Student: The target is a peptidylprolyl isomerase from Cafeteria roenbergensis: MREALQAAADGGARGARSEELASATEFDTGAAFSVNTTFKPKRCSGQLASPGHRVRIHYVGKFVHDSKVFASSFHTGSVPYRMVLGDPSELEAWNVGIEGMCPNERRSIVSPWNMAYGAKGNAKVGVPPKADVKFFIELVSVSERPAPGFSHLAKSRSEDL

The starting binder is this nanobody: QVQLQESGGGLVQAGGSLRLSCAVSGSTLGIFATDWYRQAPGKQRELVASLLRDGKTNYADSVKGRFTITRDNAKNTVYLQMNSLKPEDTAVYYCHAAVAIGPLGREEIHYWGQGTQVTVSS

Backbone model:
């Protein structure tokens, strides 16, 4: 999976397709979960994205197969999405991939379908069954304290109390 | 600002065909669930055809087999192909689009076009 991400990042279409034909007998082509930091501010100020805290994020979601955009916070008025990190009702790929982000940090998250929209997909956001996806995430902000009703997820805060 | 602009309506003889177009501006079509509605004089607006983001379609029983909804994401346009038209298809046809807020689509924003008149004479 790291090699496929590197090929996509480099834009090296020649190598990716030729190598697949030449070496198909040894490697699976399925996506694996991965997270890459694509930008990190030189000084990380403020609360890190931590379980139990509310985060505000910008995102773009693309299908791994064809790179088509299926979701974007920029297409609906550029309003950041709000979620509580670690909330099981949110995407697993996001809960795992956003943890530890510094405000203004950017990451790419490649997710197999079982950590994203699952076997059923999600018709409201246009995701078919068993779709592997890639997200580009920018962390806008993190709440200083855990969200109401989610303190049980915020281990670093409980140490102070 | 997202805008929907319908075109392709008009007067047609029964048994004829029309293709309605809905051009989307201010955003990319691929993020919308799109629908066609119609409203005849004195009647409530009714769903005619829907095209979900995953490509699944649904049609009102009265138009099934005669109407086809499609999209062209490159042209940012939704179409309604209407064949074998009947006088009871006479109505104002509205393009409708909805976009999910957030990665799970728990809330939506809805957009409507101004409508285009279709008149089917016997």
């Amino acid at each position: 999976m790291r090699e496929a991400l590197q090929a996509a990042a480099d834009g090296g279409a020649r190598g990716a397709r030729s190598e697949e034909l030449a070496s198909a007998t040894e490697f699976d082509t399925g996506a694996a979960f991965s997270v890459n930091t694509t930008f990190k501010p030189k000084r990380c100020s403020g609360q890190l994205a931590s379980p139990g805290h509310r985060v505000r994020i910008h995102y773009v979601g693309k299908f791994v197969h064809d790179s088509k955009v299926f979701a974007s916070s920029f297409h609906t008025g550029s309003v950041p999405y709000r979620m509580v990190l670690g909330d099981p009702s949110e995407l697993e790929a996001w809960n795992v991939g956003i943890e530890g982000m510094c405000p203004n940090e950017r990451r790419s998250i490649v997710s197999p379908w079982n950590m994203a929209y699952g076997a059923k997909g999600n018709a409201k956001v246009g995701v078919p069954p068993k779709a592997d996806v890639k997200f580009f995430i920018e962390l806008v902000s993190v709440s200083e304290r855990p969200a109401p009703g989610f303190s049980h997820l915020a281990k670093s805060r409980s140490e102070d109390l | 600002q997202v805008q929907l602009q319908e075109s392709g309506g008009g007067l047609v003889q029964a048994g004829g065909s029309l293709r309605l177009s809905c051009a989307v501006s201010g955003s990319t079509l691929g993020i919308f669930a799109t629908d066609w509605y119609r409203q005849a004089p004195g009647k409530q607006r009714e769903l005619v055809a829907s095209l979900l983001r995953d490509g699944k379609t649904n049609y009102a029983d009265s138009v099934k087999g005669r109407f086809t909804i499609t999209r062209d994401n490159a042209k940012n346009t939704v179409y309604l192909q209407m064949n074998s038209l009947k006088p009871e298809d006479t109505a104002v046809y509205y393009c409708h689009a909805a976009v999910a807020i957030g990665p799970l689509g728990r809330e939506e924003i809805h957009y409507w076009g101004q409508g285009t008149q279709v008149t089917v004479s016997s």

Where do they meet?

Tutor: The binder's CDR3 loop reaches into a pocket lined by target Y59, Y81, L91, W94 and Y117. Around it, binder R53 touches target F70, V125 and G126, binder R106 meets target S89 and E90, and CDR1 lies beside target H75. Numbering is sequential along each chain, without an antibody scheme. All structures here are computed models, so every outcome is a prediction rather than a measurement.

Student: What happens with the binder swaps L52→F, L104→V and G105→D?

Tutor: Computed binding goes down relative to the start. Valine at 104 still touches target L91, but the backbone hydrogen bond to target N122 disappears. Binder D105 settles against target K124, while F52 finds no steady partner. The cost cannot be assigned to one swap.

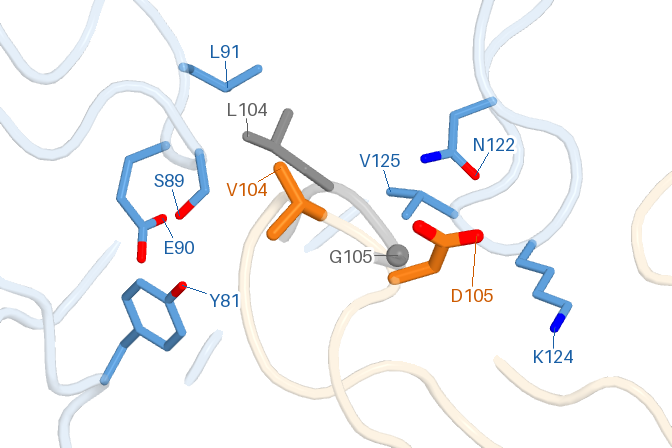
Binder L104→V and G105→D near target L91, N122 and K124, with old side chains gray, new ones orange and target residues blue. These views use one predicted model apiece and draw its polar contacts as dashes; the text goes by what most predictions agree on, which may be fewer bonds.

Student: And G105→D with D54→N?

Tutor: That pair is predicted to be tolerated, with no real gain, so the start stays. Binder D105 again meets target K124, and position 54 loses only faint contacts. The bond to target N122 vanishes here too, suggesting that its loss alone does not explain the previous variant.

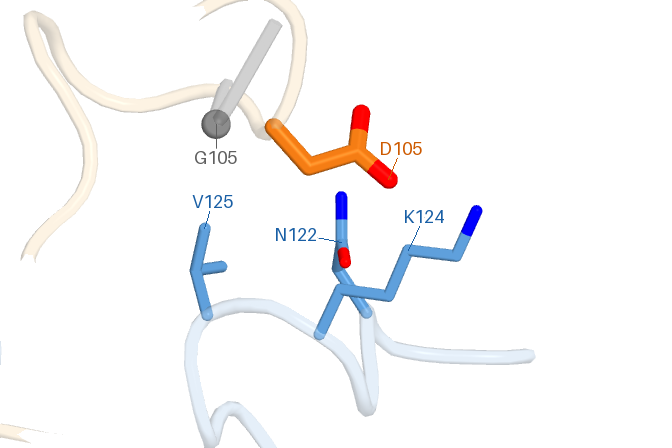
Binder G105→D beside target N122, K124 and V125.

Student: What about P103→L and E108→Q?

Tutor: The calculation disfavors them, and the binder cannot be placed reliably. Its proline sits among target Y81, L91 and W94, whereas its E108 only grazes target K124. A disturbed pocket fit is plausible but unproven.

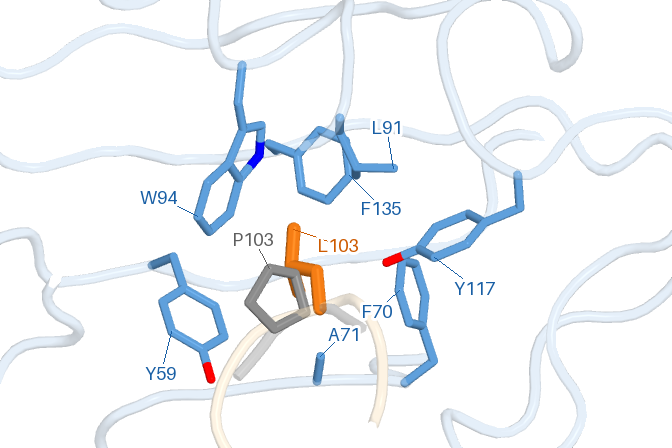
Binder P103→L among target Y59, L91, W94 and Y117.

Student: How does a variant with D54→N, A98→G and L104→G fare?

Tutor: Predicted affinity decreases, with no dependable model of the complex. Glycine at 104 removes the side chain resting on target L91, and the added glycines may make CDR3 too flexible.

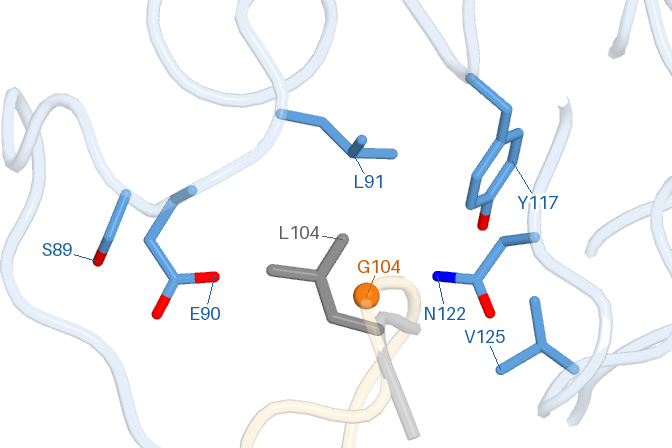
Binder L104→G near target L91, Y117 and N122.

Student: Suppose the swaps are D54→Q and G102→H.

Tutor: That variant is inferior by the score, and its placement is uncertain. Binder G102 hydrogen-bonds through its backbone to target Y59, an approach that may leave little room for a histidine ring.

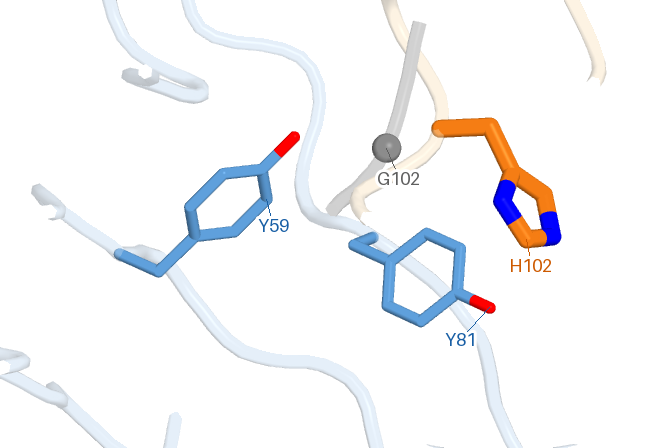
Binder G102→H beside target Y59 and Y81.

Student: What do G30→N and P103→W do?

Tutor: Computed binding goes up, making this the best design so far. Tryptophan keeps proline's pocket contacts, adds packing against target E90 and Y117, and hydrogen-bonds to that glutamate. Binder N30 reaches target T76, and the nanobody shifts, bringing its L29 onto target F70 and A71. Either swap could contribute.

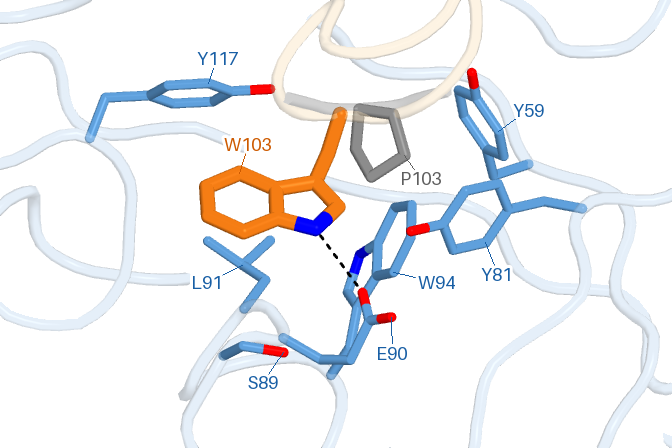
Binder P103→W among target Y81, E90, L91, W94 and Y117.

Student: From there, what about A100→P, W103→A and I109→Y?

Tutor: Predicted affinity increases, and all three carry forward. Alanine at 103 touches less than tryptophan, yet retains target L91 and W94 and the backbone bond to target Y117. Glancing contacts become firm ones, with binder P100 against target K124 and V125, and binder Y109 against target T76. The pocket apparently does not require a large side chain at 103.

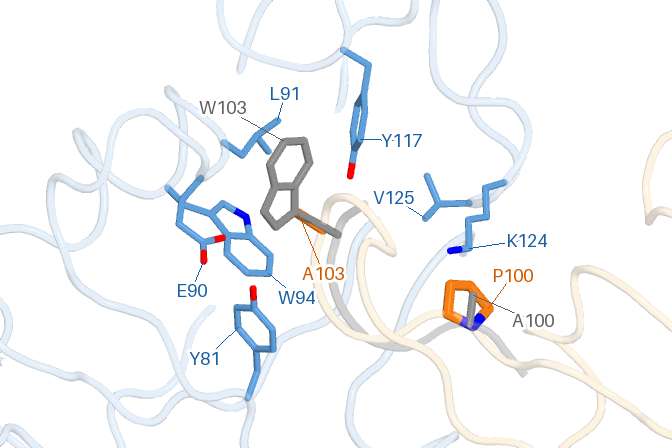
Binder W103→A and A100→P with target L91, W94, K124 and V125.

Student: How about L29→E, V99→Q and R106→I?

Tutor: Together they are predicted to be damaging. Isoleucine cannot reproduce arginine's hydrogen bond to the target S89 backbone or its salt bridge with target E90. Glutamate at 29 also gives up hydrophobic contact with target V69, while position 99 stays on target T76. Either loss may matter.

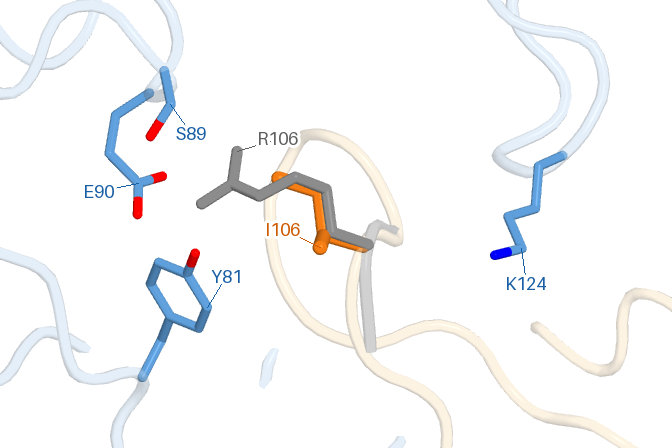
Binder R106→I near target S89, E90 and K124.

Student: And L29→V, I101→V and Y109→N?

Tutor: Computed binding goes down. Binder V101 still reaches target Y81, but position 29 lets go of target V69 and H75, and position 109 now only brushes target T76. The salt bridge between binder E108 and target K124 also disappears. The smaller side chains may cover the rim less well.

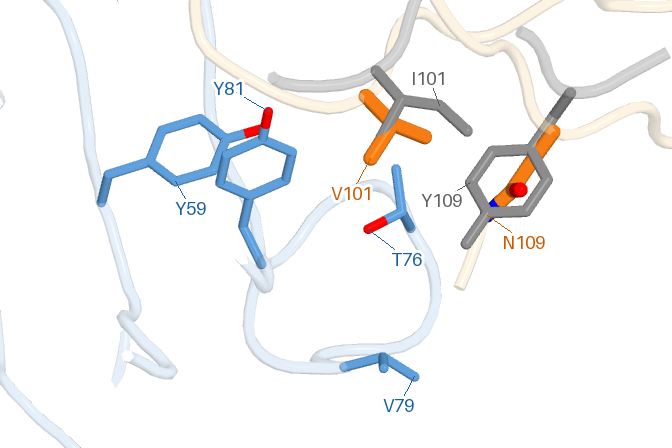
Binder I101→V and Y109→N near target T76 and Y81.

Student: What comes of A103→P, R106→G and E108→D?

Tutor: This variant is disfavored by the calculation. The binder shifts, although proline occupies the pocket and aspartate preserves the salt bridge with target K124. Glycine at 106 abandons target S89 and E90, so removing the arginine is again a likely cost.

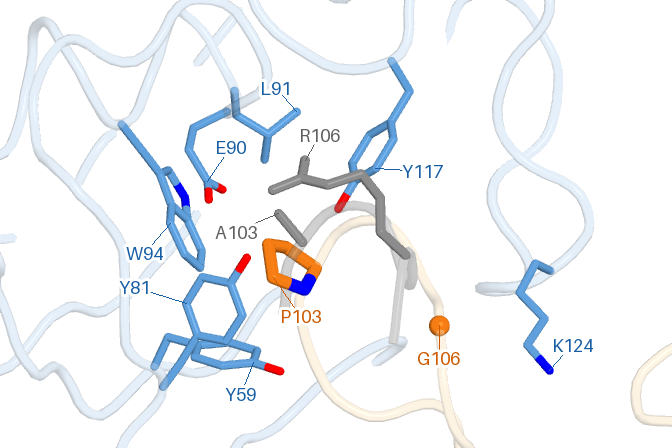
Binder A103→P and R106→G with target E90, L91, W94 and K124.

Student: What if the variant carries L29→F, F32→Y and G102→N?

Tutor: Predicted affinity decreases sharply. The new rings still touch target H75 and K124, respectively. Asparagine at 102, however, leans on target Y81, and the backbone bond to target Y59 passes to binder A103, which loses target L91. A side chain at 102 may unseat the loop tip.

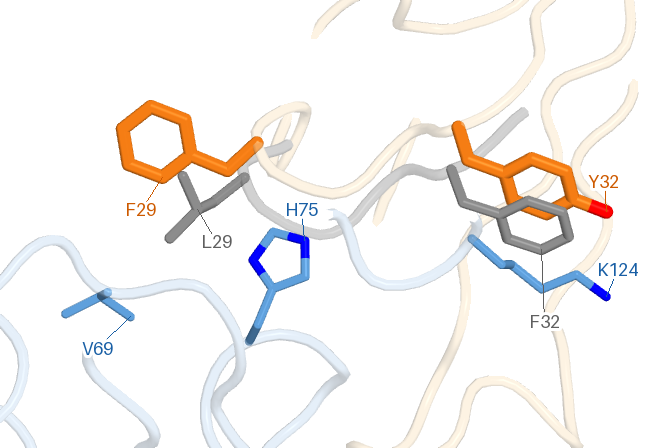
Binder L29→F and F32→Y near target V69, H75 and K124.

Student: How do L29→T, P100→A and L104→Y compare?

Tutor: They are favored by the calculation and give the new best design so far. Threonine lies against target V69, F70 and A71. Tyrosine keeps target E90 and Y117 and adds target L91, perhaps because its broad ring spans that surface, though the backbone bond to target N122 goes. Alanine at 100 keeps target K124 but releases V125. The gain comes despite binder R106 losing its salt bridge, and no swap earns sole credit.

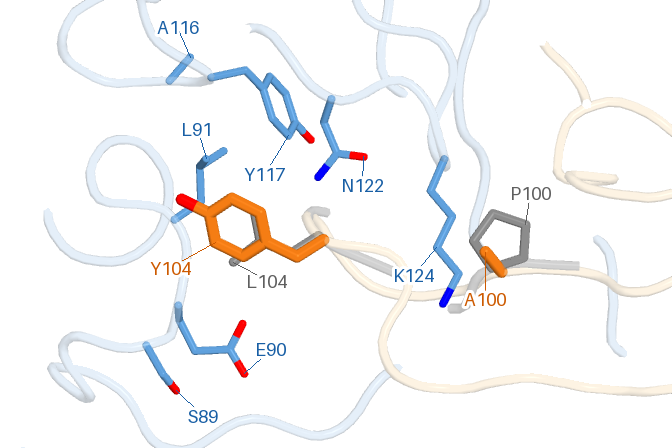
Binder L104→Y and P100→A with target E90, L91, Y117 and K124.

Student: On that design, what about I101→F, Y104→L and Y111→S?

Tutor: The result is inferior by the score. Phenylalanine trades target H75 for target Y59, S73, P80 and Y81, leucine keeps tyrosine's partners, and serine loses only faint contacts. Binder Q1 loses its backbone bond to target H75, but the contacts offer no clear explanation.

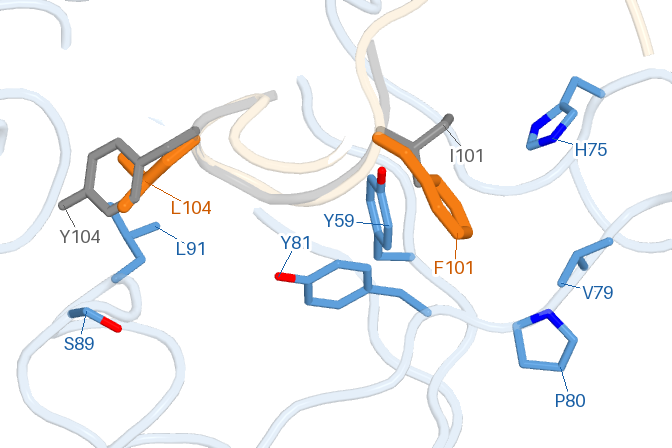
Binder Y104→L and I101→F near target Y59, H75, Y81 and L91.

Student: And S27→N with R53→L?

Tutor: Computed binding goes down steeply, and no reliable arrangement emerges. Binder R53 hydrogen-bonds to the backbones of target F70 and V125, which leucine's side chain cannot do. That is a likely cause, although the swap at 27 could also disturb packing on target H75.

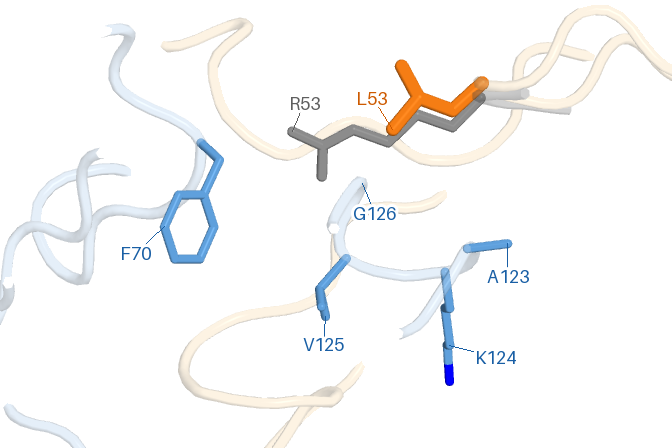
Binder R53→L, overlaid on the earlier pose, near target F70, V125 and G126.

Student: What follows from I101→V, G102→T and Y104→F?

Tutor: They are predicted to be severely damaging, leaving the binding geometry unresolved. The swaps at 101 and 104 are conservative, so suspicion falls on branched threonine crowding the spot where glycine approaches target Y59.

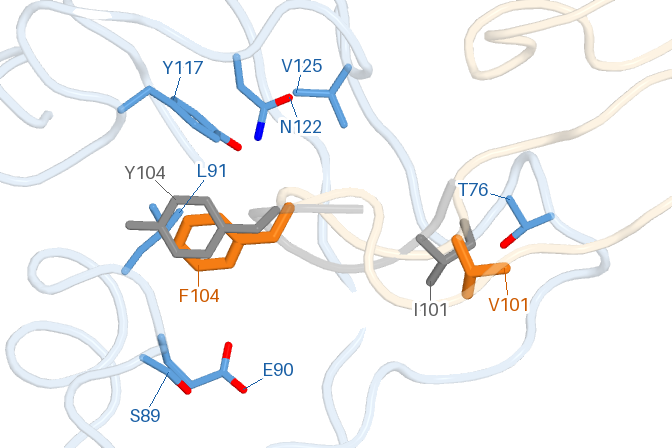
Binder Y104→F and I101→V with target T76, E90, L91 and Y117.

Student: What about S27→K and Y109→R?

Tutor: Predicted affinity is essentially unchanged, and neither swap is kept. Lysine rests on target H75 as serine does, while arginine exchanges packing on that histidine for a hydrogen bond to the target T76 backbone. This edge seems able to accommodate long, charged side chains.

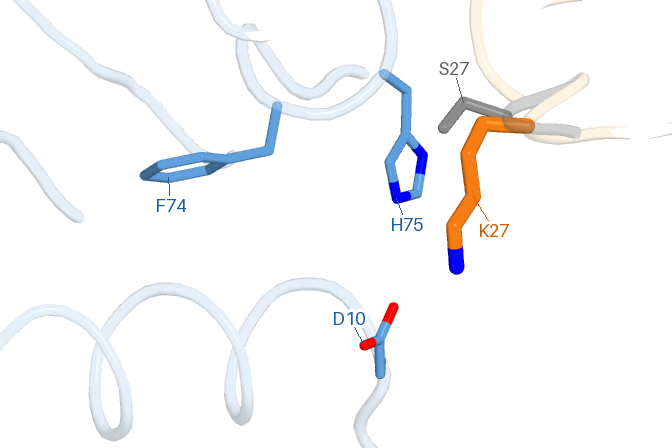
Binder S27→K near target D10, F74 and H75.

Student: How do G102→S, G105→E and Y111→Q fare?

Tutor: The calculation strongly disfavors them and yields no trustworthy placement. The glycines at 102 and 105 make backbone bonds to target Y59 and K124, respectively. Since aspartate at 105 is tolerated in an earlier variant, position 102 is the stronger suspect.

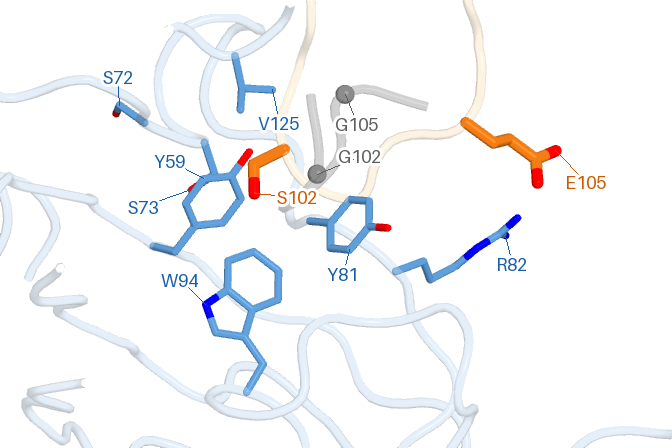
Binder G105→E and G102→S, overlaid on the earlier pose, near target Y59, Y81 and V125.

Student: And R53→Y with G102→A?

Tutor: That variant is far inferior by the score, and its contacts cannot be read with confidence. Tyrosine lacks arginine's array of hydrogen-bond donors, and even alanine may crowd the loop near target Y59. The two effects cannot be separated.

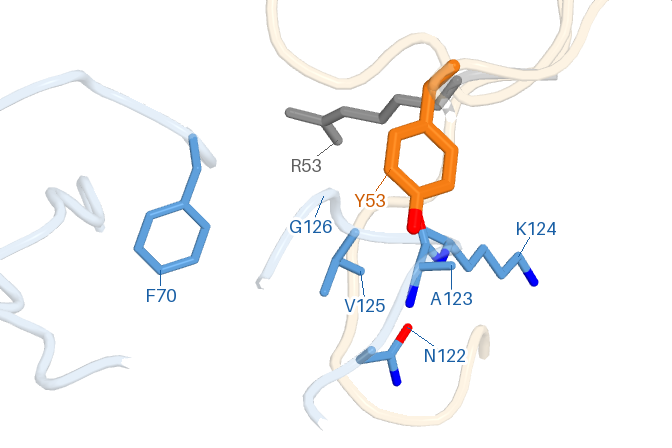
Binder R53→Y, overlaid on the earlier pose, near target F70, V125 and G126.

Student: Which design is best overall?

Tutor: The one carrying L29→T, G30→N, P103→A, L104→Y and I109→Y, with position 100 back at alanine. Its computed binding is far better than the start's, and its sequence is: QVQLQESGGGLVQAGGSLRLSCAVSGSTTNIFATDWYRQAPGKQRELVASLLRDGKTNYADSVKGRFTITRDNAKNTVYLQMNSLKPEDTAVYYCHAAVAIGAYGREEYHYWGQGTQVTVSS

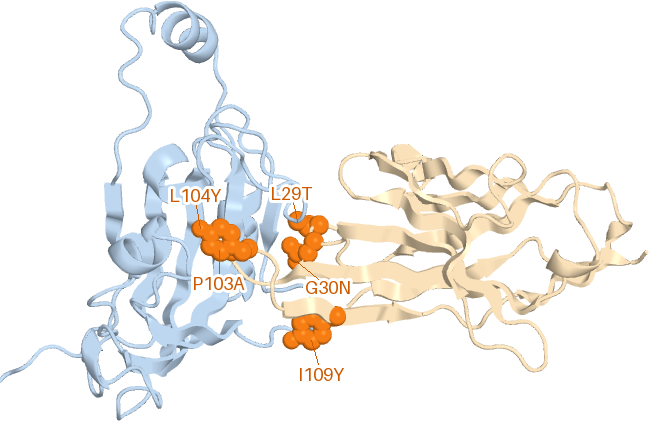
The final complex, with the target pale blue, the binder pale orange and side chains differing from the start as orange spheres.

Student: So what does this target want from a binder?

Tutor: The predictions favor a CDR3 tip whose backbone bonds to target Y59 and Y117, with glycine at 102, a residue at 103 that touches target L91 and W94 (alanine suffices), and a broad side chain such as tyrosine at 104. Around the pocket, they favor arginines at binder 53 and 106 to donate hydrogen bonds to the target backbone. The best model also pairs binder E108 with target K124, sets small polar T29 and N30 along target V69 to S72, and rests binder Y109 on target H75, where there seems to be more freedom.

Because the swaps come in groups, these individual roles are inferences. Still, every variant that replaces binder G102, R53 or R106, or shrinks position 104, is disfavored by the calculation, so those are the changes to avoid.